Antibody Fv variants against IrrE N-terminal-like domain-containing protein

The target is IrrE N-terminal-like domain-containing protein: MTIEELLDSYGVELAYFDNELWPRPGIYIDEIKVVFVNKALSDESKKKVIFHELGHIDHDSSQYERRHEEFELQANRHMIRCLLEDEFDKVEDKHEFNYLSFMKRHNLKTTTDEVMVISEYYNLLDAV

Starting Fv, numbered sequentially along each chain: VH: EVTLKESGPALVKPTQTLTLTCTFSGFSLSNINAVAGWIRQPPGKALEWLANIDYDDWKTYNPSLKNRLTISKDTSKNQVVLTMTNMDPVDTATYYCAREINGAAFVWGQGTMVTVSS VL: DIQMTQSPSSLSASVGDRVTITCLASEDISEILAWYQQKPGKAPKLLIYAADRLESGVPSRFSGSGSGTDYTLTISSLQPEDFATYYCQQSRLGRVTFGGGTKVEIK

Predicted structure:
């Protein structure tokens, strides 16, 4: 599924901004259903930011300050699932997957990332 | 069908360097998910992991043996090579080539017995 | 490095018995655990991956369970071909360790 197809499925528009304006990777604004992405990012980093920010679609923005860590972990898990689904669309045998190679390709380095990658990989194998 | 075939000397003298080669068929080491490695088993003893290498040459080693081990691959020949320096009789073992599947599990070659003796 | 303590080191059982083998990890391995069967003179064969997922072609009498640090392989009704040595394996963050093995023998 292309980024455009994914955004359409979420009912979300994509817009870009200059790094000079705001030196952050991106943000999702629920009021207008738009993901803003820093256009100075590499194509790979833009993709990750879009997937992460879409993970906020169901988050109540009035609770964000109190539940910041929880919401960011959930958005990161959503990003990881989207990255896995993108790879699964391109391979015939999903059992040939290696999670450490995946983590390296996508610059995922933490123990929390590892747990999420493994968990989401096996969840996707079950869904097939 | 995927096969893994180990090759190398059956006998090595103490202090010599062991070089083992694993040749893969039916699976490419250029695959973005490819991870290959080596495990050994001394006669009557437990399995001991030695090293892994991925498609992008990222390498991991058993920390207790790291100073003696080098893993490399030649993707044009679809081969993985293990080098182990300063061999000792305690290194006498069956050496298995392996590859990872299902995220982190091994599928094994038949193994090759290496005896280290004067 | 993560140590894997496998128990028992050996056991004797009869055909039809229920057999349970345990592995204890020195720290949380997040279900990144595999079980192997090895017969004399043969390479290990994968039975279970991800702690509880049965490898294709493996009989359903084999099952795995556990989480965190505690993991179990169960053979619900032992068959003559199941007399072998069994190993657990963890591979968290690409660092691989094996348990010491459990030899299952005819009683």
């Amino acid at each position: 599924m292309t980024i455009e197809e994914l955004l359409d499925s979420y009912g979300v528009e994509l817009a870009y901004f200059d790094n000079e304006l705001w030196p952050r990777p991106g943000i999702y604004i629920d009021e207008i259903k738009v993901v803003f992405v820093n256009k100075a990012l590499s194509d790979e980093s833009k993709k990750k930011v879009i997937f992460h920010e879409l993970g906020h679609i169901d988050h109540d923005s009035s609770q964000y300050e109190r539940r910041h860590e929880e919401f960011e972990l959930q958005a990161n898990r959503h990003m990881i699932r989207c990255l896995l689904e993108d790879e699964f669309d391109k391979v015939e045998d999903k059992h040939e997957f290696n999670y450490l190679s995946f983590m390296k390709r996508h610059n995922l380095k933490t123990t929390t990332d590892e747990v999420m990658v493994i968990s989401e990989y096996y969840n996707l194998l079950d869904a097939v | 069908e995927v096969t893994l075939k180990e090759s190398g000397p059956a006998l090595v003298k103490p202090t010599q360097t062991l070089t083992l080669t694993c040749t893969f068929s039916g699976f490419s080491l250029s695959n973005i998910n490819a991870v290959a490695g080596w495990i050994r088993q001394p006669p009557g003893k437990a399995l001991e992991w030695l090293a892994n290498i991925d498609y992008d040459d990222w390498k991991t080693y058993n920390p207790s043996l790291k100073n003696r081990l080098t893993i490399s691959k030649d993707t044009s020949k679809n081969q993985v090579v293990l080098t182990m320096t300063n061999m000792d009789p305690v290194d006498t073992a069956t050496y298995y080539c392996a590859r990872e599947i299902n995220g982190a599990a091994f599928v094994w070659g038949q193994g090759t017995m290496v005896t280290v003796s004067s | 490095d993560i140590q894997m303590t496998q128990s028992p080191s050996s056991l004797s059982a009869s055909v039809g018995d229920r057999v349970t083998i345990t592995c204890l990890a020195s720290e949380d391995i997040s279900e990144i655990l595999a079980w192997y069967q090895q017969k004399p003179g043969k390479a290990p064969k994968l039975l279970i991956y991800a702690a509880d997922r049965l490898e294709s072609g493996v009989p359903s009498r084999f099952s795995g369970s556990g989480s965190g640090t505690d993991y179990t392989l169960t053979i619900s009704s032992l068959q003559p071909e199941d007399f072998a040595t069994y190993y657990c394996q963890q591979s968290r963050l690409g660092r691989v360790t094996f348990g010491g093995g459990t030899k299952v023998e005819i009683k």

All structures and outcomes here are computed predictions, untested by experiment.

Design 1. With heavy-chain V to I at position 35 and F to P at position 106, the binder likely ranks above the starting Fv. The longer I35 keeps target N98 and also reaches target L100, a plausible hydrophobic gain. Heavy-chain position 106 has no steady contact before or after, though proline may act on loop shape. Both changes carry forward in the new parent.

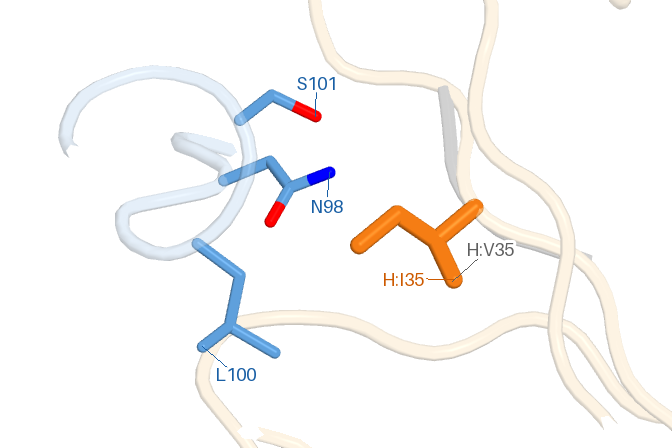
Heavy-chain V to I at position 35 beside target N98, L100 and S101, with the old side chain gray, the new orange and the target blue. Only one of the repeated predictions is pictured each time, with dashes for its possible hydrogen bonds; the text goes by what most predictions agree on, which may be fewer bonds.

Design 2. The model suggests that heavy-chain F to H at position 27 with light-chain G to T at position 94 leaves affinity far lower than before. The histidine gives up a marginal contact with target E96, while the threonine settles against target L100. These small shifts do not explain the loss.

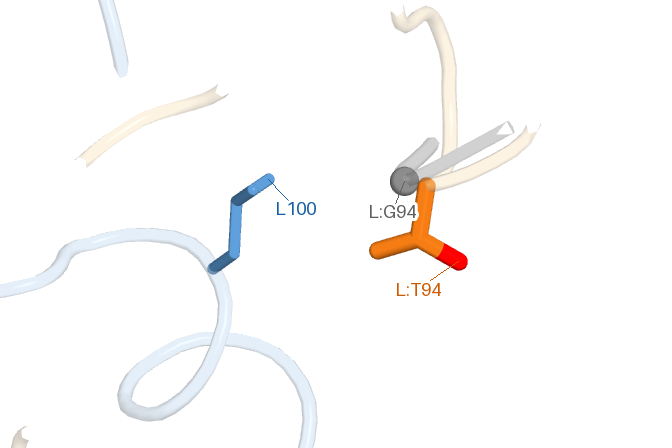
Light-chain G to T at position 94, with target L100.

Design 3. The variant with heavy-chain N to G at position 33, light-chain Y to W at position 49 and light-chain S to N at position 91 is dropped, with far worse predicted binding. It has no reliable pose. Glycine removes a side chain that rests against target E96, F97 and N98, one possible cause.

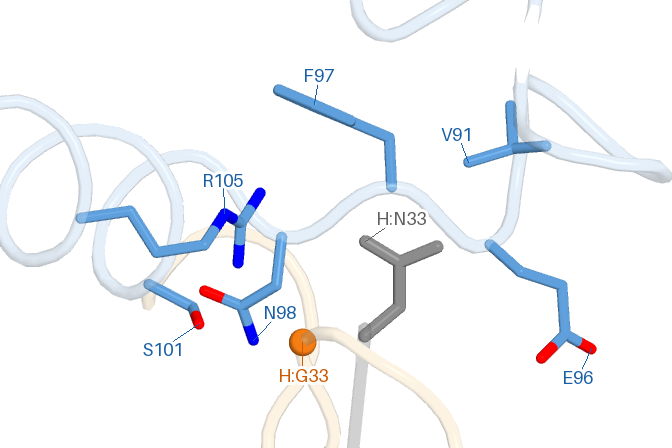
Heavy-chain N to G at position 33, with target E96, F97 and N98.

Design 4. With heavy-chain G to M at position 103 and light-chain R to S at position 92, predicted binding falls sharply. The complex cannot be modelled confidently. In the parent, the arginine contacts target T111 and the glycine grazes target Y99, where methionine may not fit.

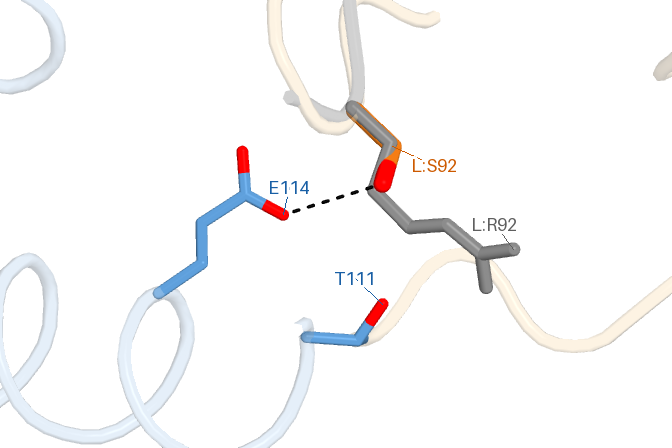
Light-chain R to S at position 92, with target T111 and E114.

Design 5. After light-chain Y to L at position 49 and R to S at position 92, the modelled interaction is about as strong as before. Leucine loses most of the contact with target Y122, while serine trades target T111 for a hydrogen bond to target E114. This tolerance points to methionine as the likelier problem in design 4. The parent stays.

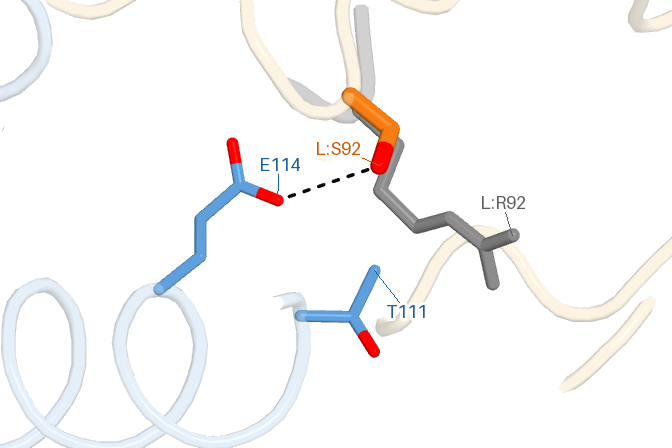
Light-chain R to S at position 92, beside target T111 and E114.

Design 6. With heavy-chain N to G at position 102 and light-chain L to N at position 93, the binder likely ranks far below the parent. Its placement is uncertain. Glycine removes the amide from a residue that hydrogen-bonds to target Y121 and the backbone of target F97 and Y99. Asparagine may also replace leucine poorly against target T111 and E114.

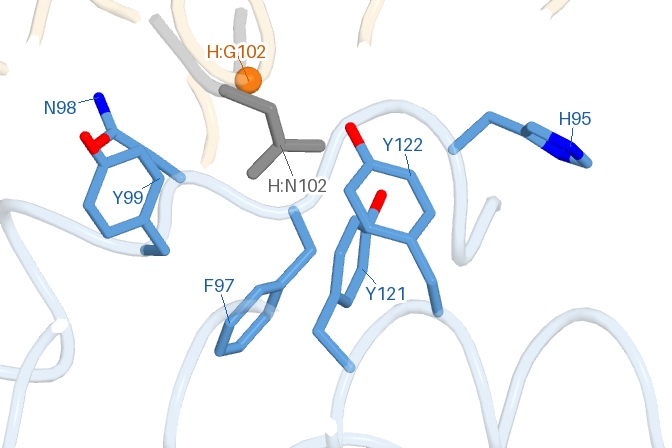
Heavy-chain N to G at position 102, with target F97, Y99 and Y121.

Design 7. The model suggests that heavy-chain A to L at position 34 with light-chain I to A at position 32 leaves affinity about where it was. The first loses a faint contact with target N98, and the second withdraws from target E114 and I118. Either these contacts are dispensable or the changes offset each other. Neither is adopted here.

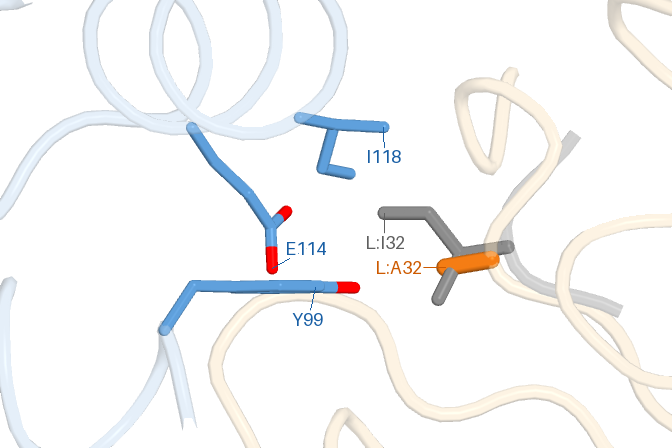
Light-chain I to A at position 32, with target Y99, E114 and I118.

Design 8. The variant with heavy-chain I to L at position 35, W to K at position 58 and G to N at position 103 is predicted to bind worse and is dropped. Asparagine gains a hydrogen bond to target Y99, but leucine loses target L100. Lysine puts a positive charge against target K104, which may repel it.

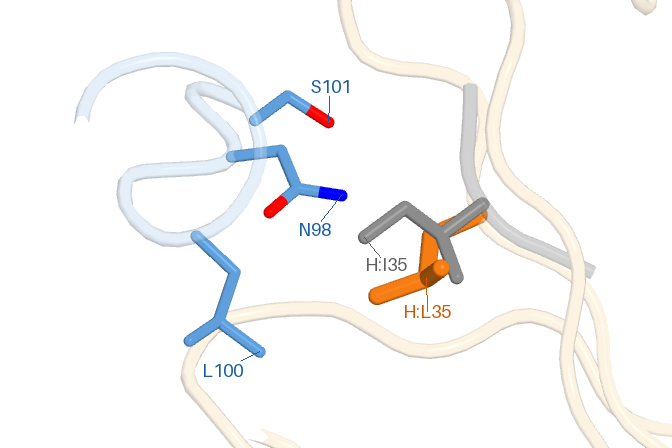
Heavy-chain I to L at position 35, with target N98, L100 and S101.

Design 9. With heavy-chain A to L at position 34, W to D at position 58 and T to L at position 60, predicted binding goes up. Neither leucine steadily contacts the target. Aspartate complements the charge of target K104 but only skims it, where tryptophan lay against it, so the contacts leave the gain unexplained. This design becomes the parent.

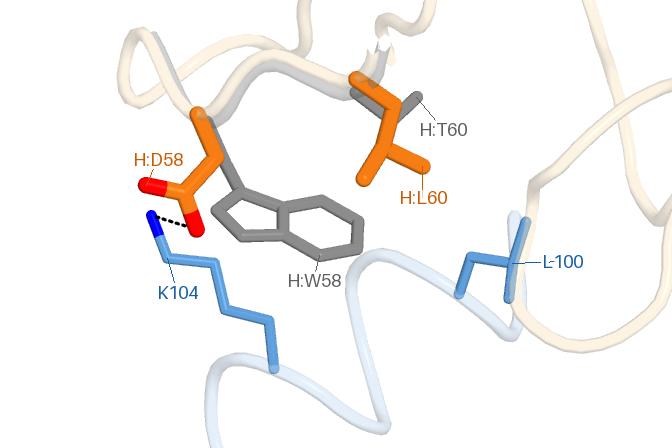
Heavy-chain W to D at position 58 and T to L at position 60, with target L100 and K104.

Design 10. Due to heavy-chain N to Q at position 33, D to W at position 58 and E to F at position 100, the predicted interaction is reinforced. Glutamine and phenylalanine preserve the hydrogen bonds to target N98, and the restored tryptophan covers target L100 and K104. Burying more nonpolar surface may help, although no change is isolated. All three carry forward.

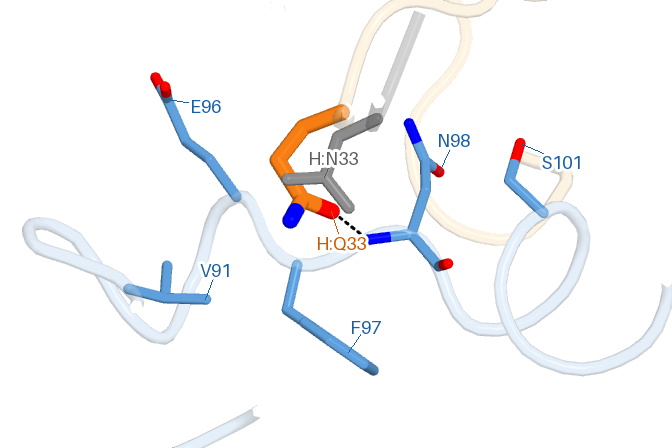
Heavy-chain N to Q at position 33, with target E96, F97 and N98.

Design 11. With heavy-chain I to R at position 32, Q to N at position 33 and W to D at position 58, the binder likely ranks below the parent. Arginine pairs with target E87 but sits near the like-charged target R105, which isoleucine contacted without repulsion. Aspartate pairs with target K104 but gives up target L100. These costs may outweigh the new salt bridges.

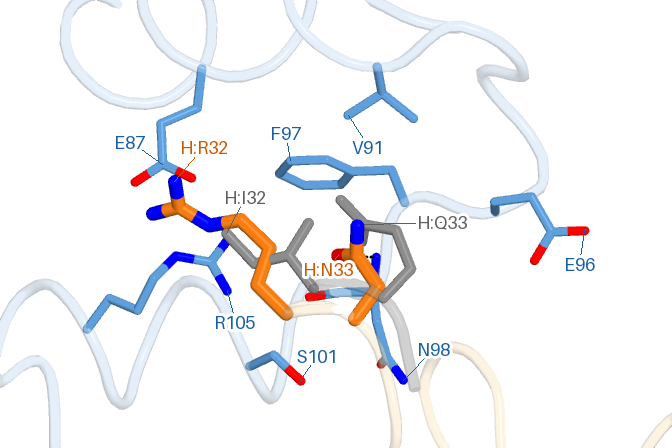
Heavy-chain I to R at position 32 and Q to N at position 33, with target E87, N98 and R105.

Design 12. The model suggests that heavy-chain F to Y at position 100 with light-chain L to H at position 93 leaves affinity lower than before. Tyrosine keeps the backbone hydrogen bond to target N98. Histidine exchanges leucine's contacts with target T111 and E114 for a backbone hydrogen bond to target Y99, a possible source of the loss.

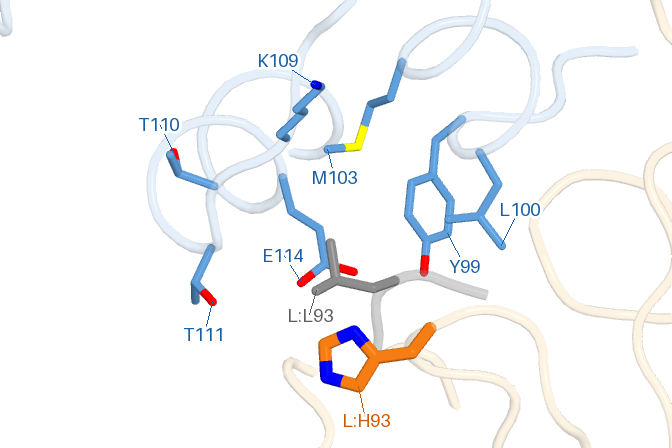
Light-chain L to H at position 93, with target Y99, T111 and E114.

Design 13. The variant with heavy-chain N to F at position 102 and light-chain R to W at position 53 is dropped, as computed binding is far worse. No dependable pose emerges. Phenylalanine cannot reproduce asparagine's side-chain hydrogen bonds, and tryptophan cannot replace arginine's salt bridge with target D126.

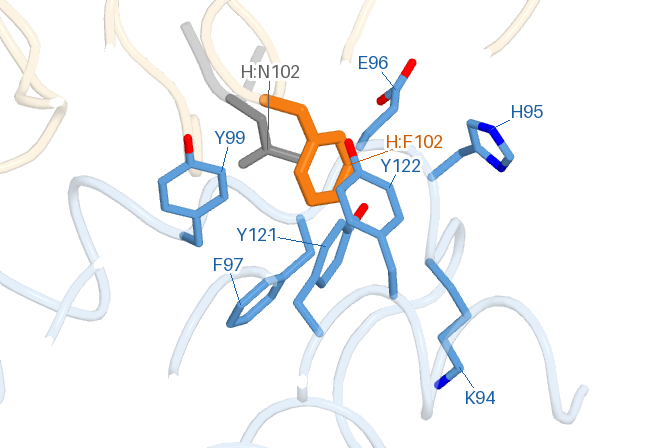
Heavy-chain N to F at position 102, laid onto the parent's pose, with target F97, Y99 and Y121.

Design 14. With heavy-chain I to T at positions 35 and 101 and light-chain I to W at position 32, expected binding drops steeply. The model cannot place this binder reliably. The threonines offer less nonpolar surface to target N98 and E96, and tryptophan may crowd target E114 and I118.

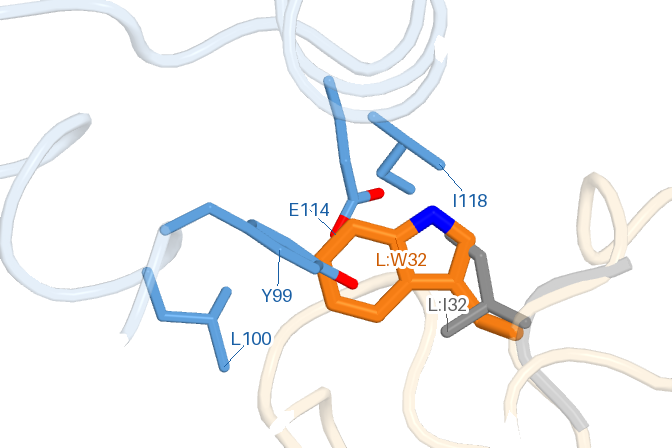
Light-chain I to W at position 32, laid onto the parent's pose, with target Y99, E114 and I118.

Design 15. Due to heavy-chain Y to W at position 55 and W to D at position 58, the modelled interaction is undermined. The new tryptophan firms up marginal contacts with target S101 and R105. Aspartate again trades target L100 for a salt bridge with target K104. Given design 9, its effect probably depends on the surrounding sequence.

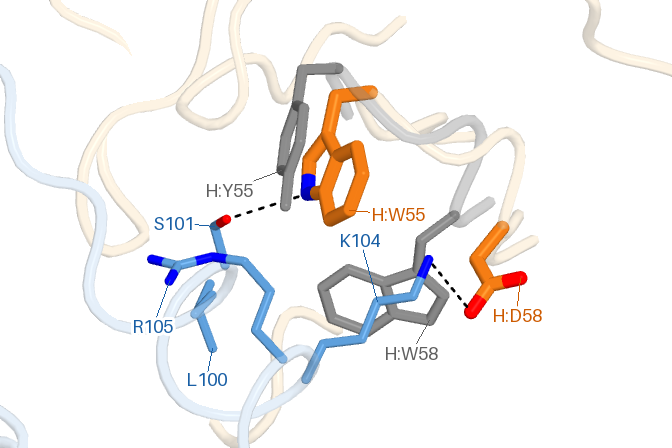
Heavy-chain Y to W at position 55 and W to D at position 58, with target L100, S101, K104 and R105.

Design 16. With heavy-chain D to N at position 54, heavy-chain N to P at position 102 and light-chain R to W at position 92, the binder likely ranks far below the parent. It shifts to another surface, around target Y16, W22 and F36. The original pose may depend on the lost hydrogen bonds near target N98 and the salt bridge with target E114.

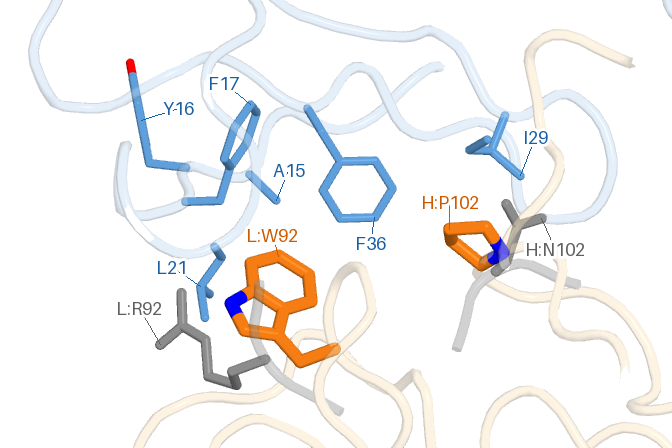
Heavy-chain N to P at position 102 and light-chain R to W at position 92, with the parent laid onto the new pose near target Y16, F17 and F36.

Design 17. The model suggests that heavy-chain W to Y at position 58 and I to T at position 101 leave affinity far lower than before. The smaller ring keeps target K104 but loses target L100, while threonine still meets target E96. The contacts do not explain so large a loss, though design 14 shares this threonine.

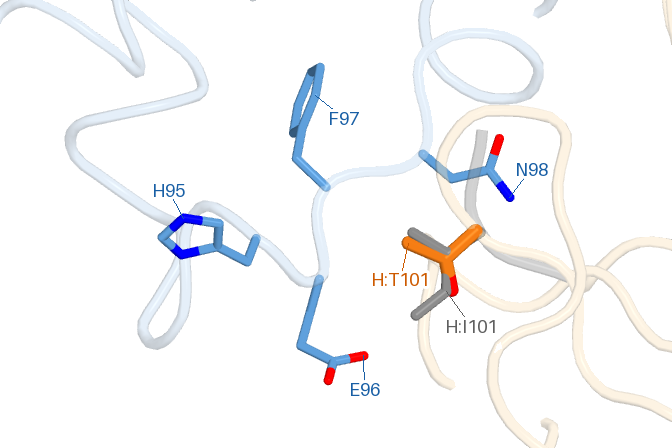
Heavy-chain I to T at position 101, with target H95, E96, F97 and N98.

Design 10 is the best overall, with a confidently modelled interface and far better predicted binding than the start: VH: EVTLKESGPALVKPTQTLTLTCTFSGFSLSNIQLIAGWIRQPPGKALEWLANIDYDDWKLYNPSLKNRLTISKDTSKNQVVLTMTNMDPVDTATYYCARFINGAAPVWGQGTMVTVSS VL: DIQMTQSPSSLSASVGDRVTITCLASEDISEILAWYQQKPGKAPKLLIYAADRLESGVPSRFSGSGSGTDYTLTISSLQPEDFATYYCQQSRLGRVTFGGGTKVEIK

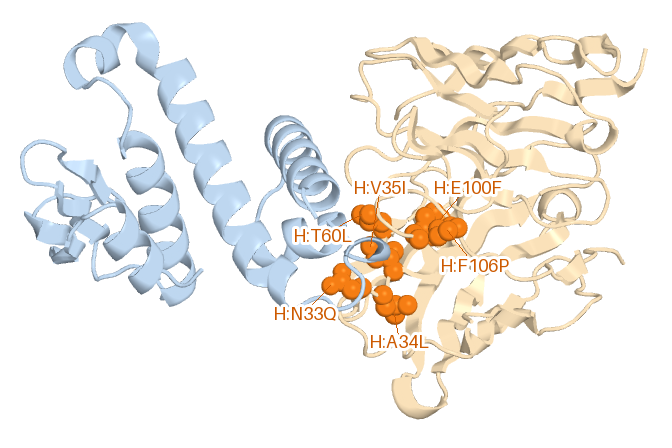
The final complex, with the target pale blue, the binder pale orange and side chains that differ from the start as orange spheres.

The predictions favor a binder that hydrogen-bonds to target F97, N98 and Y99 through amide side chains, heavy-chain Q33 and N102. Around these they favor nonpolar residues: heavy-chain I32, I35, W58 and I101, against target R105, N98, L100 and E96 respectively. Heavy-chain L34, L60, F100 and P106 accompany the gains, but their individual value is unresolved.

Along the target's last helix, the favored design sets light-chain L93 against target T111 and E114, while light-chain I32, Y49 and R92 appear to tolerate smaller residues. Heavy-chain R99 and light-chain R53 supply positive charges for target E96 and D126.

The predictions disfavor replacing heavy-chain N102 or light-chain L93. They also disfavor threonine at heavy-chain position 101, added bulk at heavy-chain position 103, and positive charge beside target K104 or R105. Each of these preferences is inferred from changes made in combination.